# Redesigning a minibinder against a nuclear transport factor 2 family protein

The target is a nuclear transport factor 2 family protein from Bacillaceae.

Target sequence: MKRIFVVILFFMLAGCGADPDQFTVVEGTEAEEVEEFVKKYKQKMVEAFNTGDFNELEAYLITNNSFYHSLRRYISDSHSEGTTKVLNDFIVETVYKDEIDEYHVDVKESVTLIEYGQEKIVERDVRFEVIRGGTGTLRIVTIRQRK

Starting binder sequence: MNIFILIQIIIDYEIFKIKFKIYEDDEEKYEAAYRMRRRLARYKKKYPEFEDFIDELLFELEKIAAPYMYKQLKQ

The predicted pose of the binder on its target:
């Protein structure tokens, strides 16, 4: 009796500690759909950044998560300070899918940031995390820098 | 209802909050929140019976993470 109870507790504790990401490369039409979604998002994000108008981004986002609130604030603050962006390049390298059916999209991007009359080229390796909701609609969960 | 799984989820989340409080670097805080979100998402898929409870934790987690996500975007 006690040994069985201890074994059960051990399995529960062991189950909570594992945290490996298990990615599979996505190809074909599924990958093309996700790739096109993140490209459209980036175009709309740059437009919103330059105009201060967040409305067209709403369809790409999960309402009320940390990314949503932070992006809204970032665009509002940047527009108030007169900052603008130009998208120079946006190269989707690989689309992955993980064990919980979330997409991870590796991208190399280049943006010219214009602040106070000064231009700065910013190049980043980023990973977009994307989910498909119950209606089949894609949404950005978050974006991470890979470096 | 499997109370042991629920207790496990609660313990994981409380440990996260302790780590988050202890970490001084904004990048470490963000990473801790990101990894906790991933773990909660895995729990939700594996134990759909706890979806409502996990969604409450995710809602709190997203509010905790928001300032650090903003700092990431400004980079």
């Amino acid at each position: 009796m006690k040994r069985i109870f201890v074994v059960i507790l051990f399995f529960m504790l062991a189950g909570c500690g594992a945290d490996p990401d298990q990615f599979t490369v996505v190809e074909g039409t599924e990958a093309e759909e996700v790739e096109e979604f993140v490209k459209k998002y980036k175009q709309k994000m740059v437009e919103a950044f330059n105009t201060g108008d967040f409305n067209e981004l709403e369809a790409y986002l999960i309402t009320n998560n940390s990314f949503y609130h932070s992006l809204r604030r970032y665009i509002s603050d940047s527009h108030s300070e007169g900052t603008t962006k130009v998208l120079n390049d946006f190269i989707v390298e690989t689309v992955y899918k993980d064990e919980i059916d979330e997409y991870h999209v590796d991208v190399k991007e280049s943006v010219t940031l214009i602040e106070y009359g000064q231009e700065k080229i910013v190049e980043r390796d980023v990973r977009f995390e994307v989910i498909r909701g119950g209606t089949g609609t894609l949404r950005i969960v978050t974006i991470r820098q890979r470096k | 209802m499997n109370i042991f799984i629920l207790i496990q989820i609660i313990i994981d989340y409380e440990i996260f909050k302790i780590k988050f409080k202890i970490y001084e670097d904004d990048e470490e805080k963000y990473e801790a929140a990101y990894r906790m979100r991933r773990r909660l998402a895995r729990y939700k898929k594996k134990y759909p019976e706890f979806e409502d409870f996990i969604d409450e934790l995710l809602f709190e987690l997203e509010k905790i993470a928001a300032p650090y996500m903003y700092k990431q975007l400004k980079q």

Every structure and every effect on binding described here is computed, not measured.

## 1. Y30W

The first template is the starting binder, whose Tyr30, in helix 2, hydrogen bonds to target Thr142. With tryptophan there, computed binding stays about level. Trp30 gives up that bond and lies against target Arg144, so one contact may simply pay for the other. The swap is not kept.

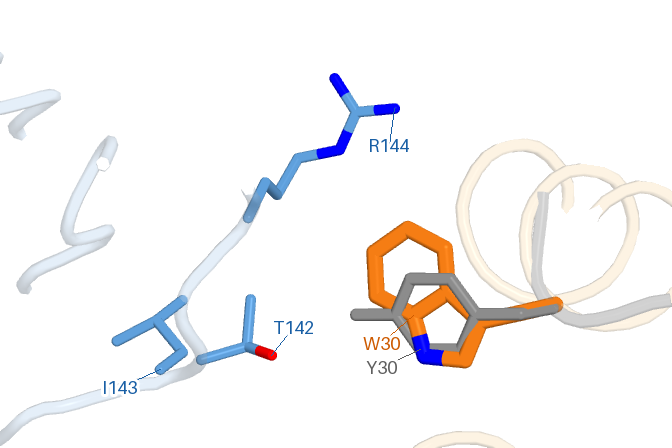
Y30W near target Thr142 and Arg144, with the old side chain gray, the new one orange and target residues blue. In every panel, a dashed line is a polar contact in that particular model; a bond that most other predictions lack is treated as absent in the text.

## 2. L73Y

Binder Leu73, in helix 3, rests against Ser70, Leu71 and Tyr74 of a target helix. Computed binding goes down with tyrosine. The ring reaches target Phe67 and Ile143 while keeping Leu71 and Tyr74, but its bulk or polar hydroxyl may suit this greasy patch poorly. Leucine stays.

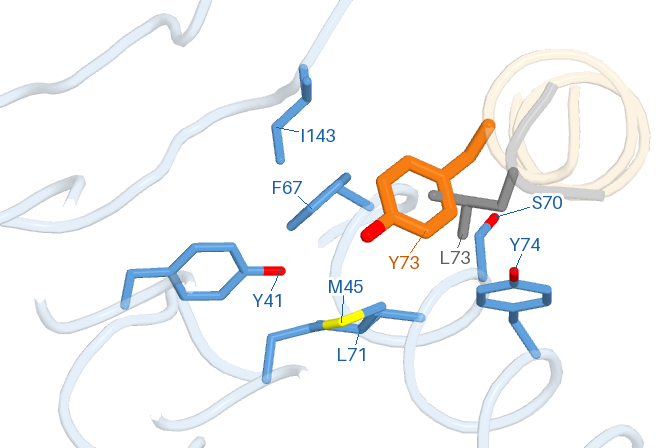
L73Y among target Phe67, Leu71, Tyr74 and Ile143.

## 3. Y43K

Tyr43, in binder helix 2, only grazes target Cys16. Swapping it for lysine leaves computed binding essentially unchanged. Lys43 finds no lasting partner, which suggests that the tyrosine contributes little at the interface. The template stands.

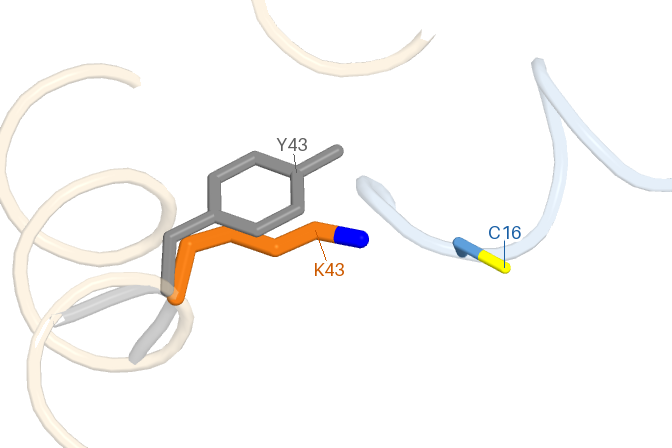
Y43K beside target Cys16.

## 4. R37E, R38E, L73F

In binder helix 2, Arg37 forms a salt bridge with target Glu129, and Arg38 with target Asp21, Asp98 and Glu102. Binder Leu73 sits on target Ser70, Leu71 and Tyr74. Computed binding drops sharply, and the mutant is discarded. It cannot be placed reliably on the target, so there are no new contacts to read. Repulsion between the new glutamates and the acidic surface is a likely cause, though Phe73 may contribute.

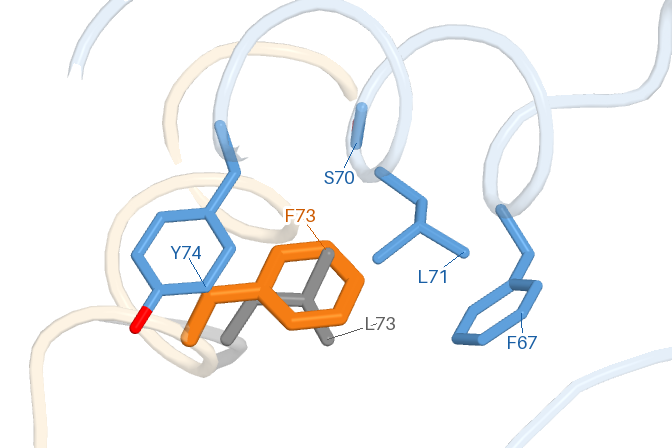
L73F with target Phe67, Ser70, Leu71 and Tyr74.

## 5. Q8V, E31D, Y34D

Binder Gln8, in helix 1, touches target Cys16. In binder helix 2, Glu31 pairs with target Arg144, while Tyr34 lies against target Arg144 and Glu129 and hydrogen bonds to the latter. Computed binding hardly moves, and the template is retained.

Val8 brushes target Leu13, and both aspartates form salt bridges with target Arg144. That attraction may offset the cost of putting Asp34 near target Glu129 and of binder Arg38 losing target Asp98 and Glu102.

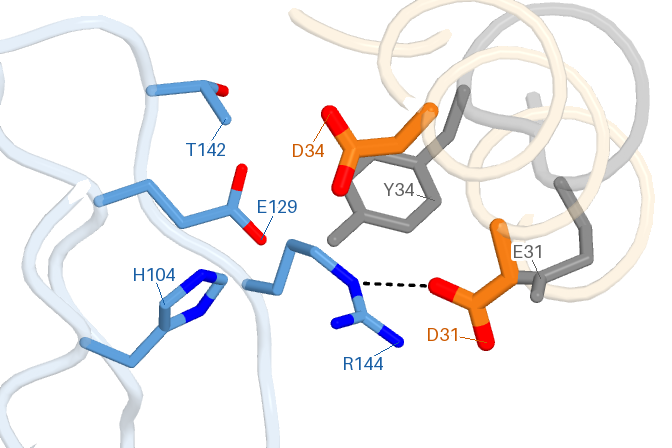
Y34D and E31D near target Glu129 and Arg144.

## 6. I5Y, Y43R, Y70R

Binder Ile5, in helix 1, has no regular partner, and Tyr43 grazes target Cys16. Tyr70, in binder helix 3, nestles against target Ser70, Arg73 and Tyr74 and hydrogen bonds to target Asp77. The result is a large fall in computed binding, so nothing is kept.

Tyr5 remains unengaged, and Arg43 leans on target Cys16. Arg70 pairs with target Asp77 and touches Tyr74, but leaves Ser70 and Arg73. A salt bridge may be poor compensation for the ring's fit, although this mutant does not isolate that swap.

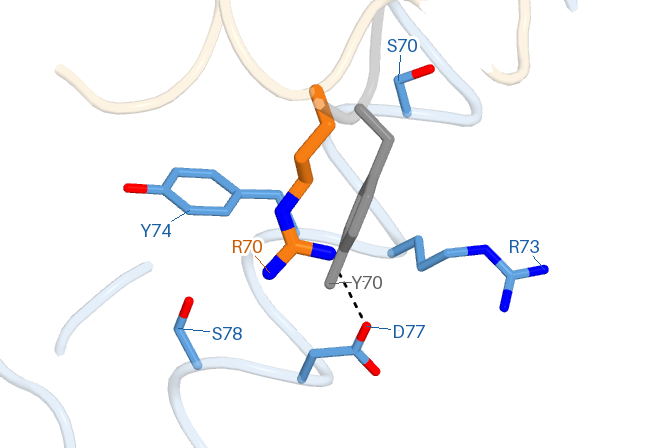
Y70R with target Ser70, Arg73, Tyr74 and Asp77.

## 7. Y70I

Here binder Tyr70, with its ring on the target helix and its bond to target Asp77, changes alone. Computed binding goes down steeply. Ile70 still touches target Ser70 and Tyr74 but misses Arg73 and Asp77, and binder Ala66 and Met69 lose their hold on target Ser70. Hydrophobicity alone appears insufficient without tyrosine's reach and hydroxyl, and the template keeps Tyr70.

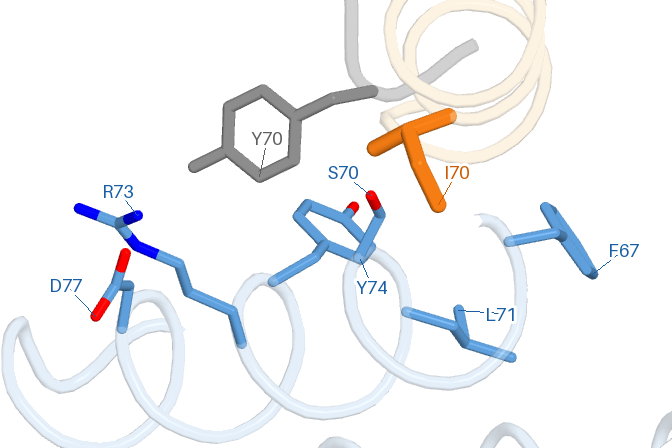
Y70I facing target Ser70, Arg73, Tyr74 and Asp77.

## 8. Y30M, E31W, Y34K

These helix 2 swaps replace the binder residues that bond to target Thr142, Arg144 and Glu129, respectively. Computed binding ends up far below the template's, and all are dropped. Met30 makes no lasting contact, Trp31 touches target Arg144 without a salt bridge, and Lys34 lies on target Glu129 but brings positive charge near Arg144. Lost polar bonds and added repulsion plausibly act together.

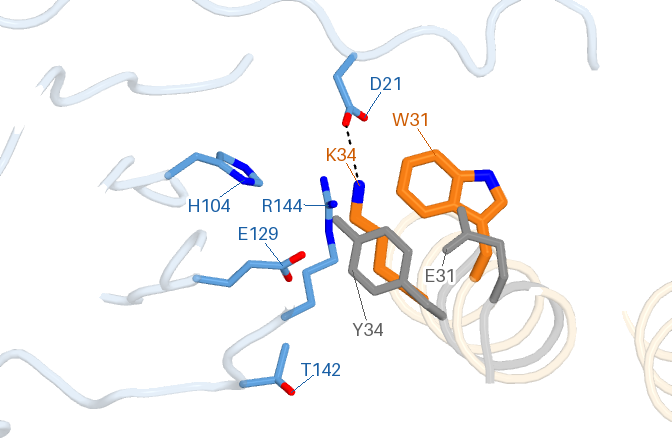
Y34K and E31W around target Glu129 and Arg144.

## 9. R38K, A41G, K45L

Along binder helix 2, Arg38 pairs with target Asp21, Asp98 and Glu102, Ala41 skims target Ile100 and Glu102, and Lys45 lies on target Ile100 while pairing with Asp101. This mutant sends computed binding sharply down and is set aside.

Lys38 trades target Asp21 for Glu129, Gly41 only skims Ile100, and Leu45 keeps Ile100 but cannot pair with Asp101. Altered charge pairing and glycine's tendency to loosen helices are both plausible causes.

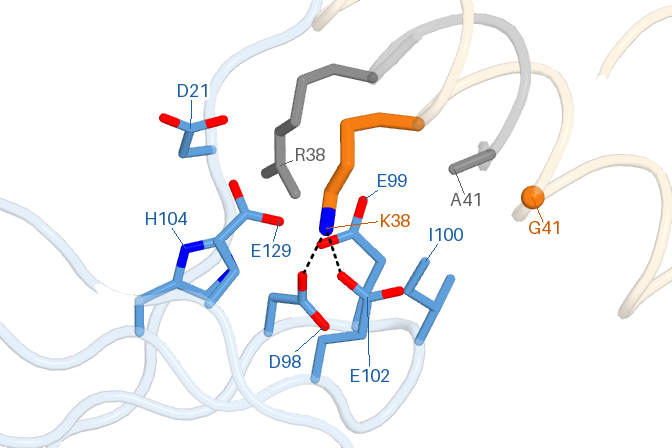
R38K and A41G near target Asp21, Asp98, Ile100 and Glu102.

## 10. Q8E, Y34R, A66P

Binder Gln8 touches target Cys16, and Tyr34 spans target Glu129 and Arg144. Ala66, in binder helix 3, touches target Ser66 and bonds through its backbone to target Ser70. Computed binding falls a long way, so the template stays. No dependable bound structure emerges to explain why. Arg34 might repel target Arg144, but that is a guess.

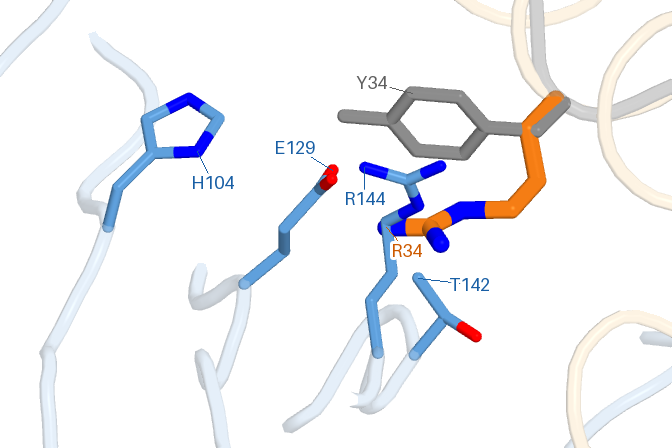
Y34R, with the mutant overlaid on the template's pose, near target Glu129 and Arg144.

## 11. Y70Q

Glutamine replaces binder Tyr70, the partner of target Ser70, Arg73, Tyr74 and Asp77. Computed binding goes down, and the swap is rejected. Gln70 manages only a glancing contact with target Tyr74, and new bonds from binder Lys71 and Gln72 to target Gln145 apparently cannot compensate. Together with Y70I, this suggests that the site wants a broad ring and a polar tip in one side chain.

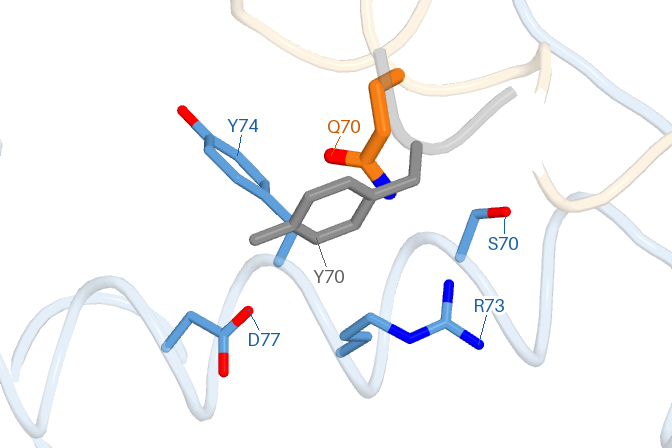
Y70Q beside target Ser70, Arg73, Tyr74 and Asp77.

## 12. Q8V, M69H, L73Y

Binder Gln8 touches target Cys16. In binder helix 3, Met69 rests on target Phe67 and Ser70, and Leu73 on target Ser70, Leu71 and Tyr74. Together the swaps lower computed binding, and none is carried forward. Val8 has no stable partner, His69 adds a hydrogen bond to target Thr142, and Tyr73 sits as in mutant 2. Since L73Y is unfavorable alone, it is the leading suspect.

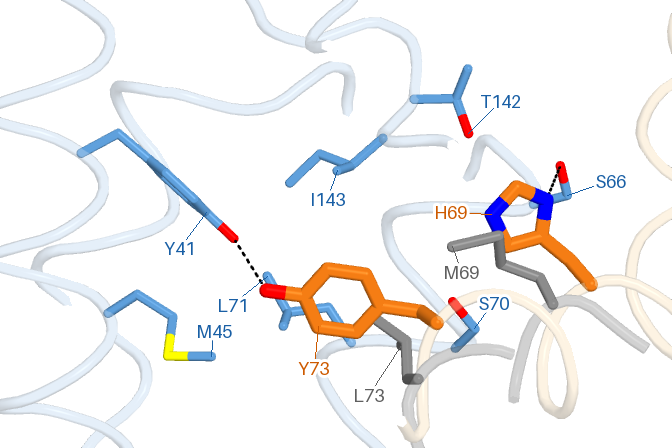
L73Y and M69H with target Ser70, Leu71, Thr142 and Ile143.

## 13. Y34E, Y70D, L73F

Binder Tyr34 bonds to target Glu129, while binder Tyr70 and Leu73 grip the target helix around Tyr74. Computed binding plunges, leaving the template in place. Glu34 lands near the like charges of target Glu102 and Glu129. Asp70 bonds to target Ser70 and Arg73 but loses Tyr74 and Asp77, and Phe73 adds target Phe67. Losing Tyr70 probably matters, given the single swaps there, and repulsion may add to the cost.

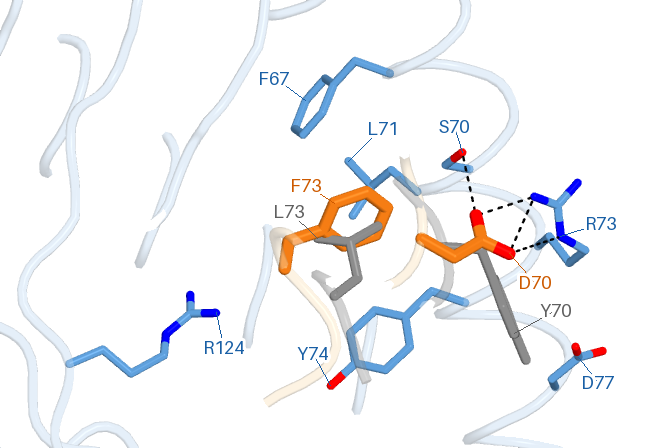
L73F and Y70D along target Phe67, Ser70, Arg73 and Tyr74.

## 14. A65M, A66P, Q72Y

In binder helix 3, Ala65 grazes target Ser66, Ala66 contacts target Ser66 and Ser70, and Gln72 brushes target Arg124 and Gln145. Computed binding holds roughly steady, so the mutant is not adopted.

Met65 remains marginal, Pro66 preserves alanine's contacts, and Tyr72 lies along target Ile143 to Gln145, bonding to the backbone of Gln145. Those gains may be cancelled elsewhere, since binder Tyr70 loses its backbone bond to target Ser70.

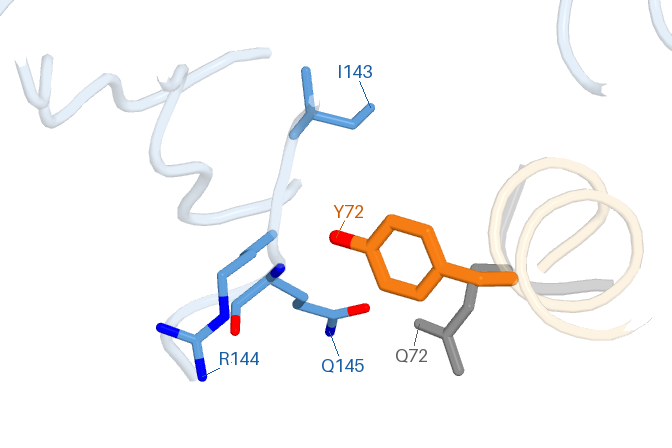
Q72Y against target Ile143, Arg144 and Gln145.

## 15. R39M

Arg39, in binder helix 2, forms a salt bridge with Asp19 in a target loop. Methionine makes no appreciable difference to computed binding. Met39 settles against target Gly17 and Ala18, so the bridge seems either dispensable or replaceable by packing. The template is unchanged.

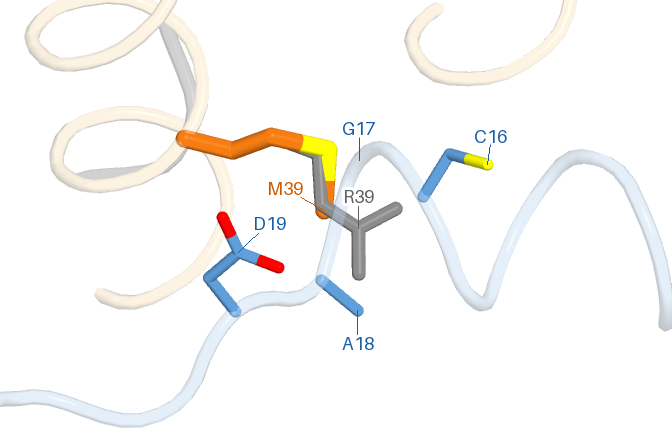
R39M by target Gly17, Ala18 and Asp19.

## 16. A65M

Binder Ala65, in light contact with target Ser66, now changes alone. Computed binding goes up, and this mutant becomes the template. Met65 still only grazes Ser66, while binder Leu73 gains target Phe67 and binder Glu62 stops packing against target Ser66. The contacts do not clearly explain the gain, though helix 3 may settle differently. The other swaps in mutant 14 apparently mask the benefit.

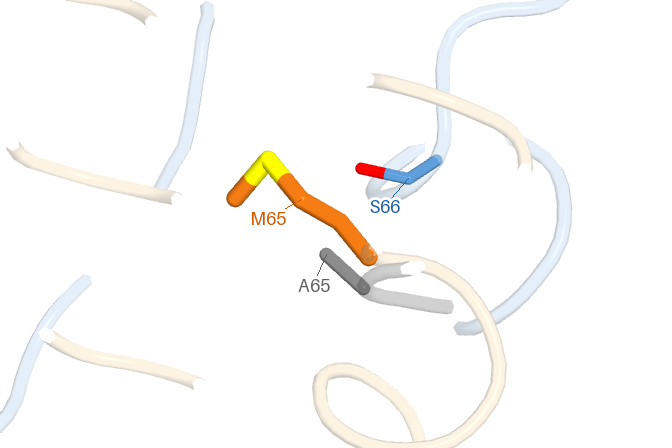
A65M next to target Ser66.

## 17. Q8R, R39K, A66I

In the Met65 template, Gln8 has no lasting contact, Arg39 pairs with target Asp19, and Ala66 offers only its backbone bond to target Ser70. Computed binding rises, and all three swaps are kept.

Arg8 skims target Leu13 and Ala14, and Lys39 rests on target Ala18. Ile66 keeps the backbone bond and adds packing against target Ser66 and His69, while binder Arg35 gains a salt bridge with target Asp21. Isoleucine may fill space that alanine leaves open, but no swap can be credited alone.

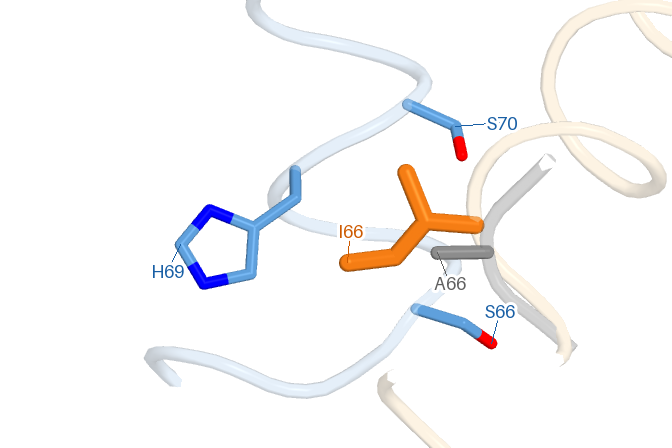
A66I with target Ser66, His69 and Ser70.

## The final design and what the target wants

The best design is mutant 17, which carries Q8R, R39K, A65M and A66I. Its computed binding is far above that of the starting binder, and its interface is predicted with confidence.

Final binder sequence: MNIFILIRIIIDYEIFKIKFKIYEDDEEKYEAAYRMRRKLARYKKKYPEFEDFIDELLFELEKIMIPYMYKQLKQ

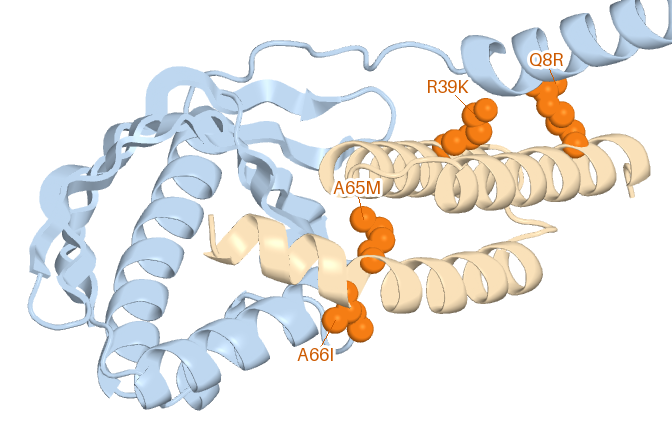
The whole final complex, with the target pale blue, the binder pale orange and side chains that differ from the start as orange spheres.

On binder helix 3, the predictions favor close packing against the target helix from Ser66 to Asp77. The clearest preference is for binder Tyr70, whose ring meets target Arg73 and Tyr74 and whose hydroxyl can reach Asp77. Leucine is favored over tyrosine at binder position 73, with Met69 packing nearby and Glu62 bonding to target Ser66. Binder Met65 helps for unclear reasons, and Ile66 is supported only as part of a combination.

On binder helix 2, the predictions favor matching charges. Arg38, Arg42 and Lys45 face the acidic surface formed by target Asp21 and Asp98 to Glu102. An acid at binder position 31 pairs with target Arg144, and binder Tyr34 spans target Glu129 and Arg144. This evidence comes from modelled contacts and combined swaps, so it is less specific. Binder positions 30, 39 and 43 each tolerate the single swap tried.

The predictions argue against replacing binder Tyr70, and more tentatively against stripping helix 2 of its charge pairs or placing like charges together without compensation. They also show that extra contacts, such as those of binder Tyr73, need not raise computed binding.